Editing an antibody Fv against a Mesorhizobium DUF982 protein

The target is a DUF982 domain-containing protein from Mesorhizobium: MEGDAFRQPVFVGENGYIQKIDCVMDAIEFLEEWPVEKRGLLHAAACEACYSAYDGRKPVEAAHKAFTTWARKIGVIEDVPTAPPWMTGPKISNADLL

The starting binder is an antibody Fv: VH: QVQLVQSGAEVKKPGASVKVSCKAFGYTFTMAYIHWVRQAPGQGLEWVGWIDADSGETNYAQKFQGRVTMTRDTSISTAYMELSRLRSDDTAVYYCARALKDHVLRPIWGQGTMVTVSS VL: DIQMTQSPSSVSASVGDRVTIACRASESVQQDLNWYQQRPGKAPQLLIYAADDLESGVPSRFSGSGSGTDFTLTINSLQPEDFATYYCQQLSEQGSTFGGGTKLEIK

A model of the two together, with the target as the first chain:
Amino acid sequence: MEGDAFRQPVFVGENGYIQKIDCVMDAIEFLEEWPVEKRGLLHAAACEACYSAYDGRKPVEAAHKAFTTWARKIGVIEDVPTAPPWMTGPKISNADLL
Amino acid sequence: QVQLVQSGAEVKKPGASVKVSCKAFGYTFTMAYIHWVRQAPGQGLEWVGWIDADSGETNYAQKFQGRVTMTRDTSISTAYMELSRLRSDDTAVYYCARALKDHVLRPIWGQGTMVTVSS
Amino acid sequence: DIQMTQSPSSVSASVGDRVTIACRASESVQQDLNWYQQRPGKAPQLLIYAADDLESGVPSRFSGSGSGTDFTLTINSLQPEDFATYYCQQLSEQGSTFGGGTKLEIK
């Protein structure tokens, strides 16, 4: 289940850092780090879709759609043509080298 | 197709209780919240509460706390709203609305149930 | 409970007009706000969800905007079928609240 990749990665950014969201687990980690006081129902919906996909109850595409919808609404989507190789995988670890 | 079918109109006296049903078709019942919303004649929409169809957890508007009970029967995909100690100002159309847990902002509504409370 | 203040309570307008309806929340609701159209004797129908997303089948003359506490529904070039009552709704895990409604009448 872990590592169910998105067909299209989602690039998200905050404070000049860009992170590649490559799979359902990456999305879950980003959602769970989002400040509690800024969470709304779109955040909750993205979490539920992602948890359902992680558990094999719903398709990975449903998680991708719900996550992208949430990320776009809160304004963290970055329009990046191709992420540098060092920006793939774990959240934030490569961002510390920028 | 996705549909919510509610029970028929009710006429009640003050002090009685009413129980409205909402039967779900065309989706997995336990994947949703069921909201209840009412509308008195000529008035606006008023949220009554919701029930988590899976867990049975409920959340009621403060105005209805202590008078409303929401339940569900997952074996027949049906949600219920019971309102007790009825007053004439409880006369309204009562709607159920289904919100999927992964699409909580896009509900689908039932046809409504008229409840009339008169002496 | 979050209070939703909707204005105006009624508006008279002509076919072809542009109409703007406002909702204000007593505290931030992020973008968790829906707009409904209700015709007499019918259940409410979702127009706009999540502040500015158009529901399937809704004409593009409808649009929503806003975030936080201030929200707007705009109808460009009114059509005869648009004369109805409009409601905003905030949703949260703590519950939901509707605005008082705006009755849009033909002039």
């Amino acid at each position: 289940m872990e590592g169910d990749a998105f067909r299209q990665p989602v690039f998200v950014g905050e404070n000049g850092y860009i992170q590649k969201i490559d799979c359902v687990m990456d999305a879950i980690e980003f959602l769970e780090e989002w400040p509690v006081e800024k969470r709304g129902l779109l955040h909750a919906a993205a979490c539920e879709a992602c948890y359902s996909a992680y558990d094999g109850r719903k398709p990975v595409e449903a998680a991708h759609k719900a996550f992208t919808t949430w990320a776009r609404k809160i304004g963290v989507i970055e329009d990046v043509p191709t992420a540098p190789p060092w920006m793939t995988g774990p959240k934030i670890s490569n961002a510390d080298l920028l | 197709q996705v549909q919510l079918v509610q029970s028929g109109a009710e006429v009640k006296k003050p002090g009685a209780s009413v129980k409205v049903s909402c039967k779900a078709f065309g989706y997995t019942f336990t994947m949703a919240y069921i909201h209840w919303v009412r509308q008195a004649p000529g008035q606006g929409l008023e949220w009554v509460g919701w029930i988590d169809a899976d867990s049975g957890e409920t959340n009621y508007a403060q105005k209805f706390q202590g008078r409303v009970t929401m339940t569900r029967d997952t074996s027949i995909s049906t949600a219920y709203m019971e309102l007790s100690r009825l007053r004439s100002d409880d006369t309204a159309v009562y709607y159920c609305a289904r919100a999927l847990k992964d699409h909580v902002l896009r509900p689908i509504w039932g046809q409504g149930t008229m409840v009339t409370v008169s002496s | 409970d979050i209070q939703m203040t909707q204005s105006p309570s009624s508006v008279s307008a002509s076919v072809g007009d542009r109409v703007t309806i406002a909702c204000r929340a007593s505290e931030s609701v992020q973008q968790d706000l829906n707009w409904y159209q209700q015709r007499p004797g019918k259940a409410p129908q979702l127009l706009i969800y999540a502040a500015d997303d158009l529901e399937s089948g809704v004409p593009s003359r409808f649009s929503g905007s806003g975030s936080g506490t201030d929200f707007t529904l705009t109808i460009n070039s009114l059509q005869p079928e648009d004369f109805a009552t409009y409601y905003c709704q905030q949703l949260s895990e703590q519950g939901s609240t509707f605005g008082g409604g705006t009755k849009l009448e033909i002039k």

Binder residues are marked HC for the heavy chain or LC for the light chain, and unmarked residues belong to the target. Numbering runs sequentially along each chain rather than following an antibody scheme. All structures and binding outcomes here are computed, and none is measured.

The site combines a loop running from E37 to G40, another loop residue at K58, and the helical residues L41, L42, A44, A45, E48, A49 and K73. At the start, HC V104 and HC L105 in CDR-H3 cover L41, with HC L105 also reaching L42. LC D32 lies against G40 and L41 and hydrogen-bonds to the L41 backbone. HC M31 rests on K58, while HC D102 forms a salt bridge to that lysine and touches A49. Around K73 sit LC Q31, the backbone of LC A50, and the acidic side chains of LC D52 and LC D53.

Each variant is compared with the parent sequence, meaning the best design up to that point.

1. With HC V104→I and LC A50→S on the binder, predicted affinity decreases relative to the parent sequence. The first edit enlarges a side chain resting on L41, and the second adds a hydroxyl in CDR-L2, where the backbone hydrogen-bonds to K73. The variant cannot be placed reliably on the target, so its contacts are unknown, and either edit could be responsible.

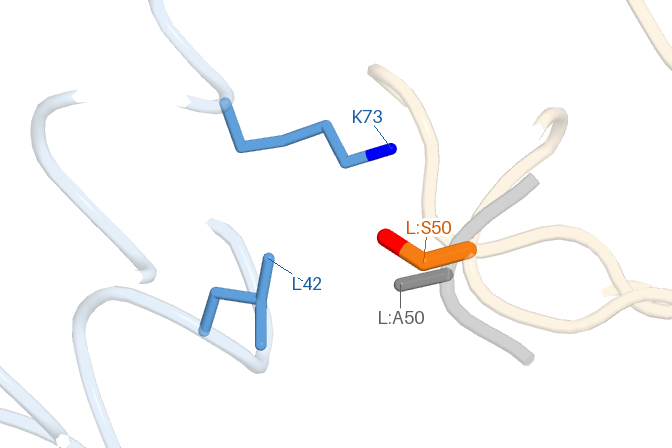
LC A50→S beside target L42 and K73, with the old side chain in gray, the new one in orange and target residues in blue. In every panel, a dashed line is a polar contact in that particular model; the text goes by what most predictions agree on, which may be fewer bonds.

2. Modeling suggests that HC D102→P loosens binding compared with the parent sequence. The aspartate touches A49 and pairs with K58. Proline has no charge to offer the lysine and restricts the CDR-H3 backbone. Either effect could matter, but there is no dependable bound structure to tell them apart.

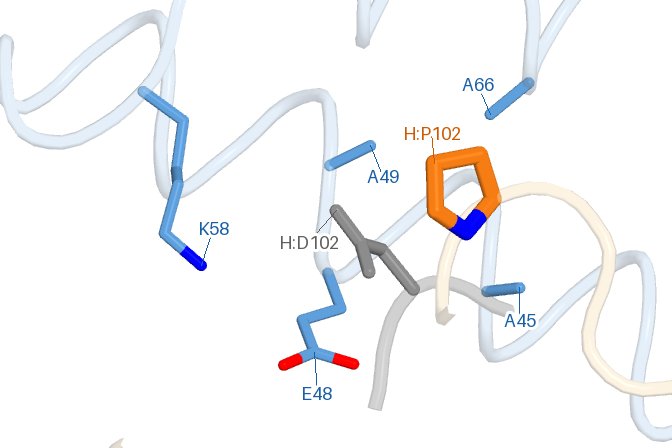
HC D102→P with target A45, E48, A49, K58 and A66.

3. Once LC D32→S and LC L91→I are made, the binder is expected to grip the target more loosely than the parent sequence does. Serine may be too short to keep the aspartate's hydrogen bond to the L41 backbone, while isoleucine reshapes a CDR-L3 residue that only grazes L41. The new binding geometry is uncertain, and the edits' effects cannot be separated.

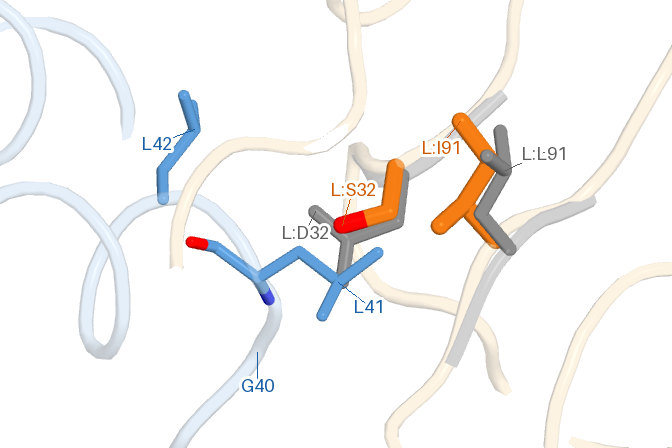
LC D32→S and LC L91→I, overlaid on the parent's pose, near target G40, L41 and L42.

4. The variant carrying HC K101→Y and LC L91→Y has lower predicted affinity than the parent sequence. Both original residues are marginal contacts, with HC K101 brushing A45 and E48 and LC L91 brushing L41. No clear binding mode emerges for the tyrosines. They may be too bulky, or losing a positive charge near E48 may be costly.

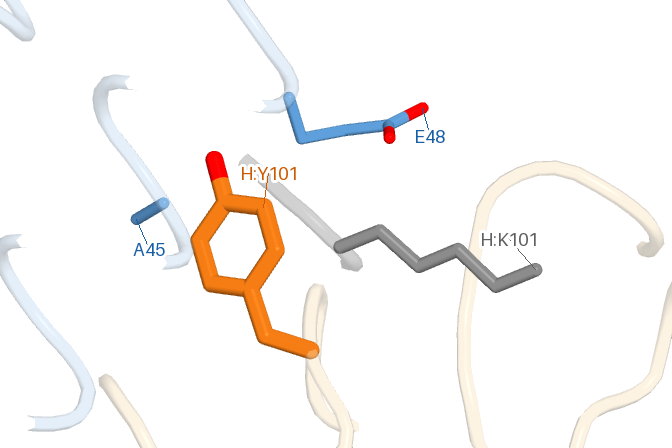
HC K101→Y, overlaid on the parent's pose, near target A45 and E48.

5. The model suggests that LC Q30→R weakens binding relative to the parent sequence. This CDR-L1 glutamine lies just within reach of E37 and K38, so an arginine could meet both attraction and repulsion. With the variant's placement unresolved, the contacts do not explain the loss.

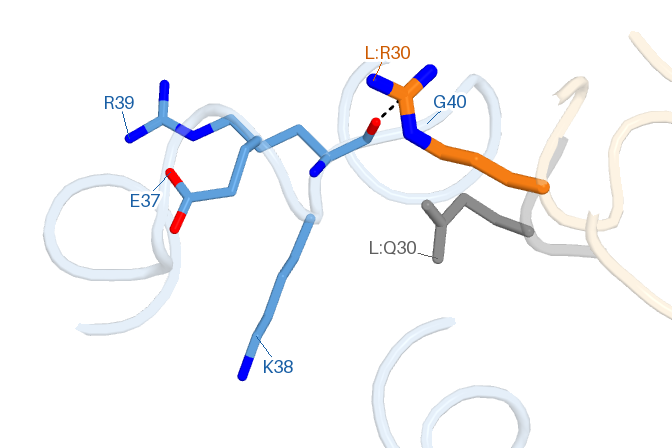
LC Q30→R beside target E37, K38, R39 and G40.

6. After LC L91→E, the binder is predicted to hold the target less tightly than the parent sequence does. The edit replaces leucine with an acid at the edge of the hydrophobic L41. Partly burying a charge is usually costly, which is a plausible cause, although the modeled complex is too uncertain to confirm it.

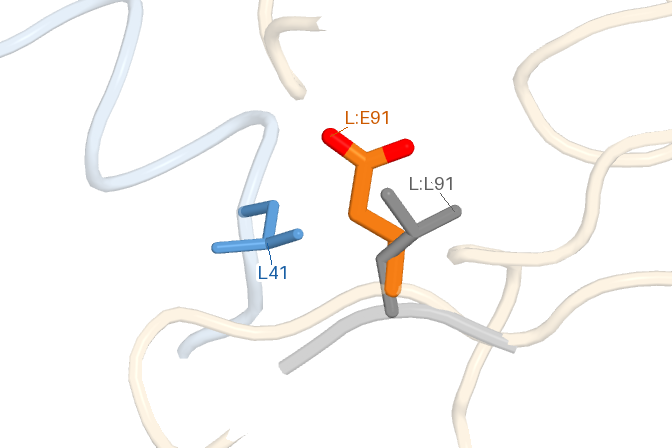
LC L91→E, overlaid on the parent's pose, next to target L41.

7. With LC L91→G, computed affinity falls below that of the parent sequence. Glycine removes the side chain altogether, and the binder again finds no convincing position. Since isoleucine, tyrosine, glutamate and glycine here all appear in poorer variants, the leucine may help support the binder's loops despite its faint contact with L41.

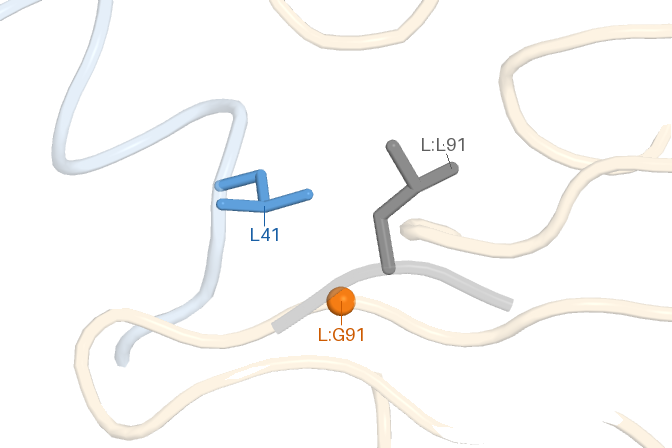
LC L91→G next to target L41.

8. The modeled complex suggests that LC Q31→Y tightens binding compared with the parent sequence. Both glutamine and tyrosine lie against K73, so the partner is unchanged. An aromatic ring offers a broader surface to the lysine's hydrocarbon stem and can interact favorably with its charge, which may explain the gain. The edit is carried forward.

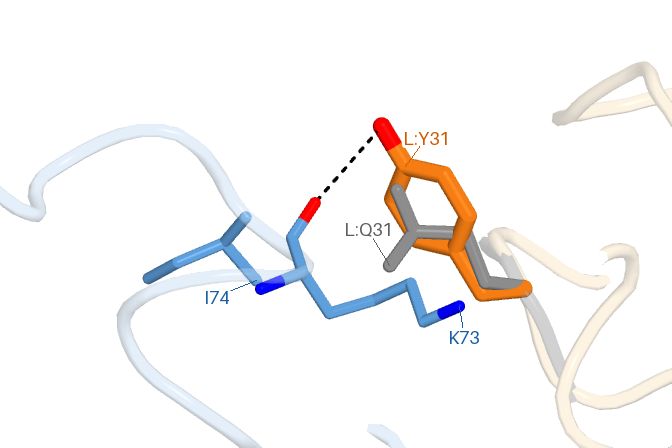
LC Q31→Y with target K73 and I74.

9. Once HC H103→D and HC V104→L are made, the binder is predicted to grip the target far more tightly than the parent sequence does. HC 103 only skims A45, whether histidine or aspartate. At HC 104, the longer leucine keeps valine's contact with L41 and extends to A45, one helical turn along. That added hydrophobic coverage is the visible change, though the aspartate may also contribute. Both edits join the parent sequence.

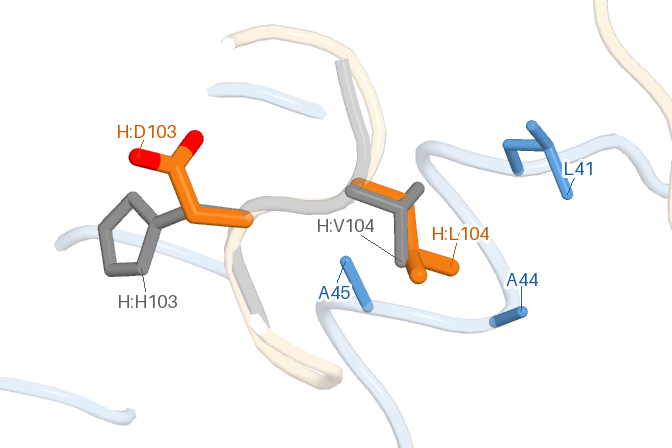
HC V104→L and HC H103→D with target L41, A44 and A45.

10. With HC D103→W and LC Q30→Y, predicted affinity drops far below that of the parent sequence. Tryptophan trades a glancing contact with A45 for contact with T69. LC Q30 now rests on K38 in the parent, and its tyrosine replacement spreads along E37 through G40 and hydrogen-bonds to the E37 backbone. These added contacts do not explain the loss, and they show that a variant can touch more of the target and still fare worse.

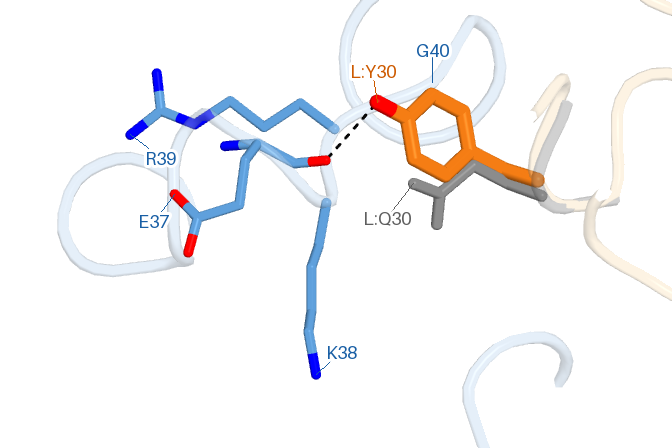
LC Q30→Y beside target E37, K38, R39 and G40.

11. Modeling suggests that HC D103→L with LC D52→H greatly loosens binding versus the parent sequence. LC D52 forms a salt bridge with K73 that a mostly neutral histidine is unlikely to replace, while HC D103 hardly meets A45. Losing either acid could be the cause, and the variant yields no trustworthy complex to inspect.

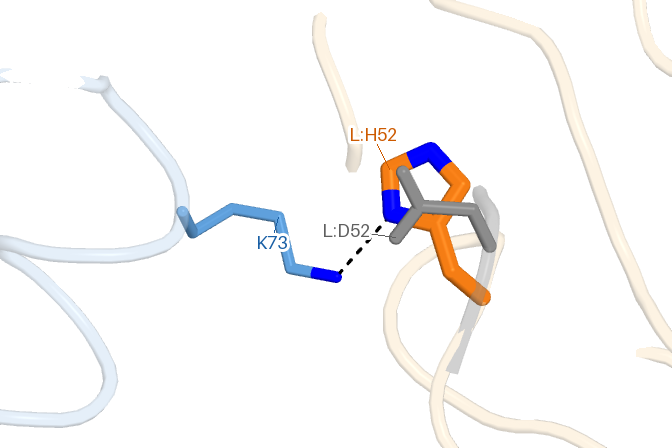
LC D52→H next to target K73.

12. After HC L104→I, the binder is expected to hold the target more loosely than the parent sequence does. Isoleucine stays on L41 but loses A45. It is the same size as leucine but, like valine, branches close to the backbone. This single edit suggests that shape and reach matter here, beyond hydrophobicity alone.

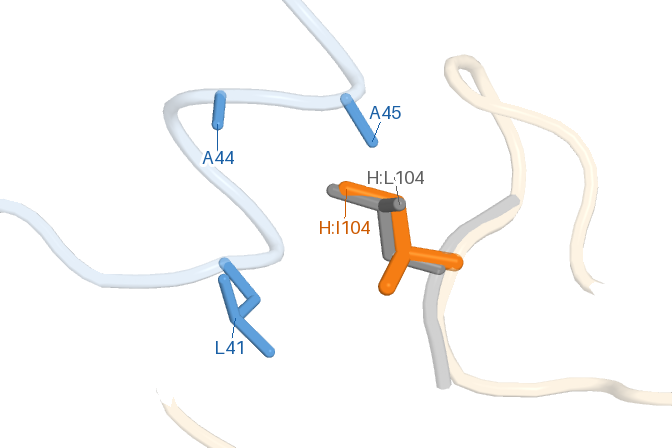
HC L104→I with target L41, A44 and A45.

13. The variant with HC D102→Y and LC D32→G has much lower computed affinity than the parent sequence. In the parent, HC D102 lies against E48 and A49 and pairs with K58, while LC D32 meets G40 and hydrogen-bonds to the L41 backbone. The edits remove carboxylates from separate parts of the interface, which probably costs those polar interactions, though how the variant would sit remains unclear.

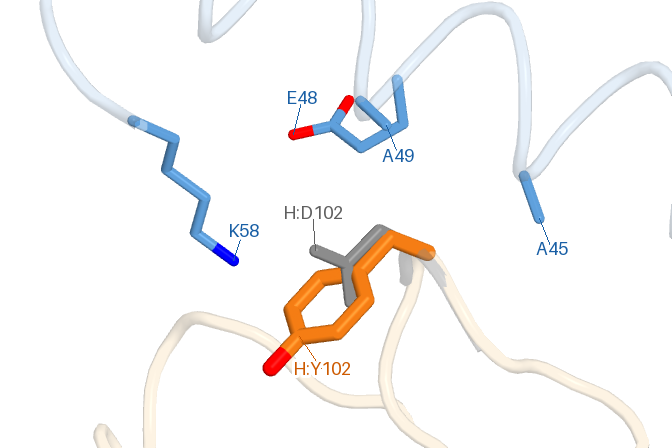
HC D102→Y, overlaid on the parent's pose, near target A45, E48, A49 and K58.

14. The modeled complex suggests that LC Q30→L with LC Y31→I leaves binding about level with the parent sequence. Leucine keeps glutamine's contact with K38. Isoleucine keeps K73 but gives up I74, which the tyrosine also reaches in the current parent. Nonpolar side chains seem acceptable against these lysine stems, although opposing effects could be canceling. The parent sequence stays as it is.

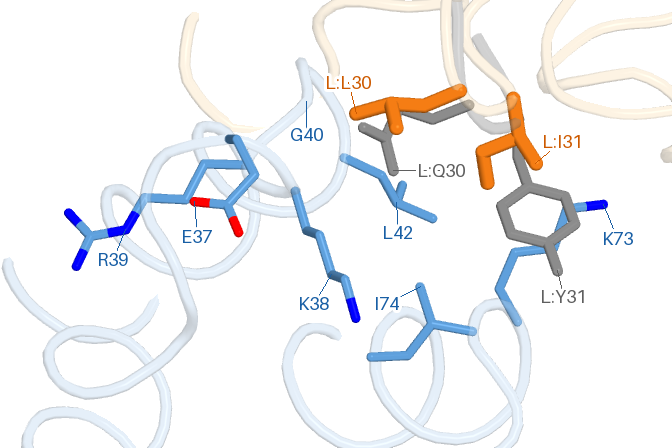
LC Q30→L and LC Y31→I with target E37 through G40, L42, K73 and I74.

15. Once LC Y31→R and LC S92→R are made, the predicted grip is far looser than that of the parent sequence. One arginine replaces the ring lying on K73 and I74, and the other replaces a small residue at the fringe of L41. Repulsion from K73 and crowding near L41 are reasonable guesses, since the model settles on no reliable arrangement.

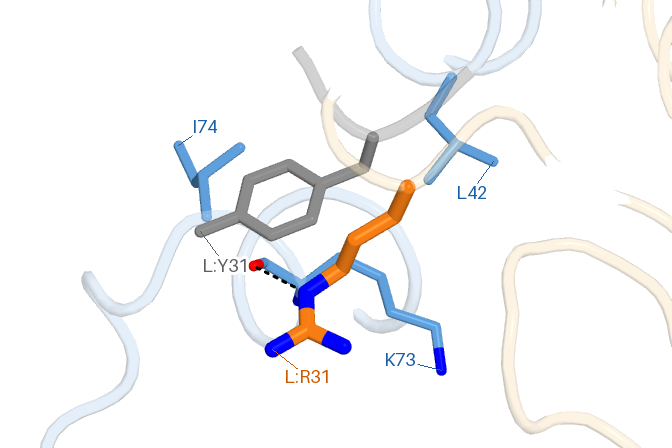
LC Y31→R with target L42, K73 and I74.

16. With HC L104→W and LC A50→W, predicted affinity decreases sharply relative to the parent sequence. HC W104 touches L41 but not A45. LC W50 keeps the backbone hydrogen bond to K73 and presses against L41 and L42. Elsewhere, HC L105 loses L42 and LC Y31 loses I74, suggesting that one or both large rings displace neighbors that already fit.

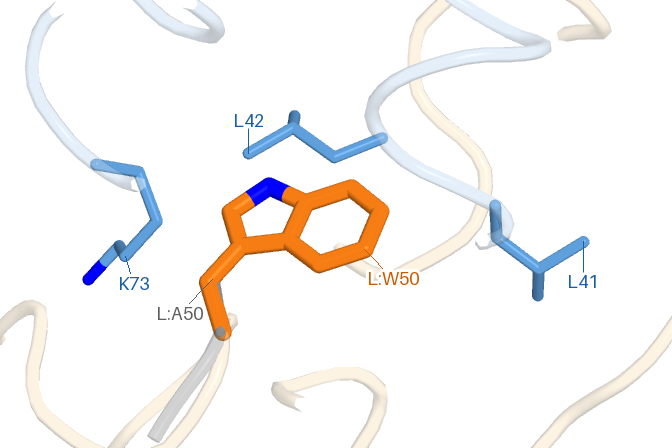
LC A50→W with target L41, L42 and K73.

17. The model suggests that HC M31→D with LC Y31→F strengthens binding over the parent sequence. In CDR-H1, aspartate turns methionine's nonpolar contact with K58 into a salt bridge. HC D102 loses its own bridge to that lysine, so K58 effectively changes partners. Phenylalanine stays on K73 and lets go of I74. A better-placed charge pair or the removal of the tyrosine hydroxyl could account for the gain. Both edits are carried forward.

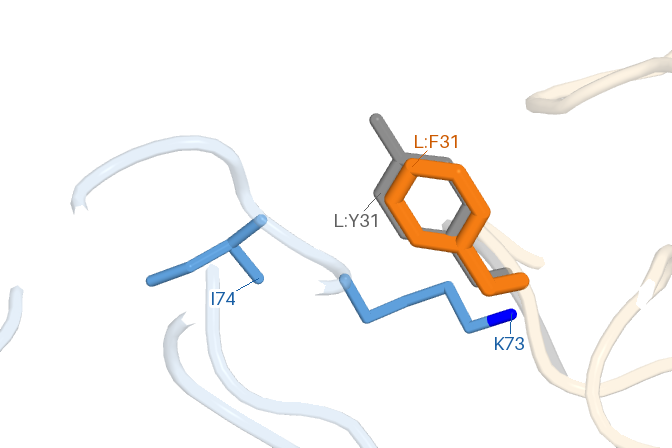
LC Y31→F with target K73 and I74.

18. After LC Q30→R and LC F31→D, the binder is expected to grip far more loosely than the parent sequence does. In this parent, LC Q30 rests on K38 and hydrogen-bonds to the R39 backbone. Arginine keeps that bond and adds one to the E37 backbone, but no longer lies against K38. Aspartate scarcely reaches K73 despite its complementary charge. Lost packing against the lysines may outweigh the new polar contact.

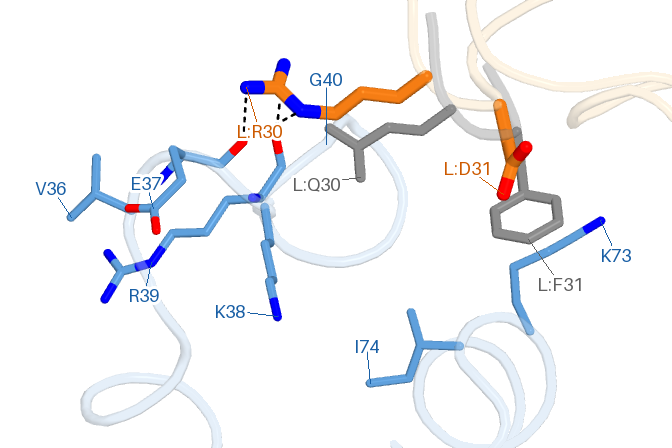
LC Q30→R and LC F31→D with target V36 through G40, K73 and I74.

The best design overall is variant 17, which carries HC M31→D, HC H103→D, HC V104→L and LC Q31→F relative to the start. It is predicted to bind far better than the starting Fv, and its interface is modeled with confidence.

Its sequence is: VH: QVQLVQSGAEVKKPGASVKVSCKAFGYTFTDAYIHWVRQAPGQGLEWVGWIDADSGETNYAQKFQGRVTMTRDTSISTAYMELSRLRSDDTAVYYCARALKDDLLRPIWGQGTMVTVSS VL: DIQMTQSPSSVSASVGDRVTIACRASESVQFDLNWYQQRPGKAPQLLIYAADDLESGVPSRFSGSGSGTDFTLTINSLQPEDFATYYCQQLSEQGSTFGGGTKLEIK

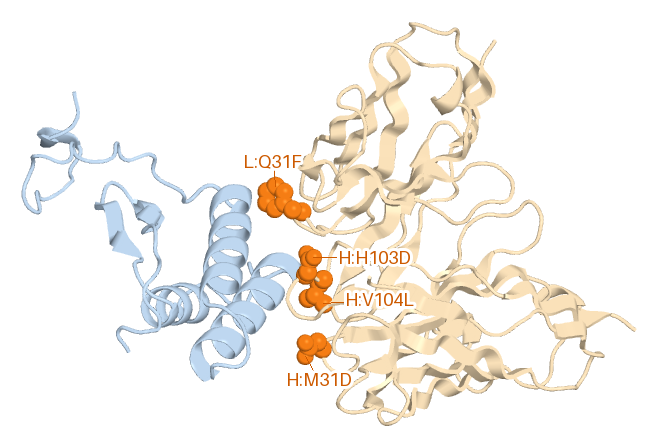
The whole final complex, with the target in pale blue, the binder in pale orange and side chains that differ from the start as orange spheres.

Against this target, the predictions favor aliphatic side chains over the helical patch of L41, L42 and A45. Leucine at HC 104 spans L41 and A45, which valine, isoleucine and tryptophan do not, while HC L105 covers L41 and L42. Beside them, the best design keeps LC D32 hydrogen-bonded to the L41 backbone, LC Q30 along K38 and R39, HC K101 on E48, and HC D102 on E48 and A49.

At K58 and K73, the predictions favor well-placed acids: HC D31 for K58, and LC D52 and LC D53 for K73. K73 also takes a backbone hydrogen bond from the small LC A50 and suits an uncharged packing surface at LC 31, where aromatic rings do well and isoleucine appears tolerated. Several of these preferences rest on paired edits or on residues never varied, so they are less certain than those at HC 104 and LC 31.

The predictions weigh against charged residues at LC 31, arginine at LC 30, proline at HC 102, and tryptophans crowded around L41 and L42. They also favor leaving LC L91 and HC D103 in place, since every variant that replaces either one fares worse, even though both make little contact with the target.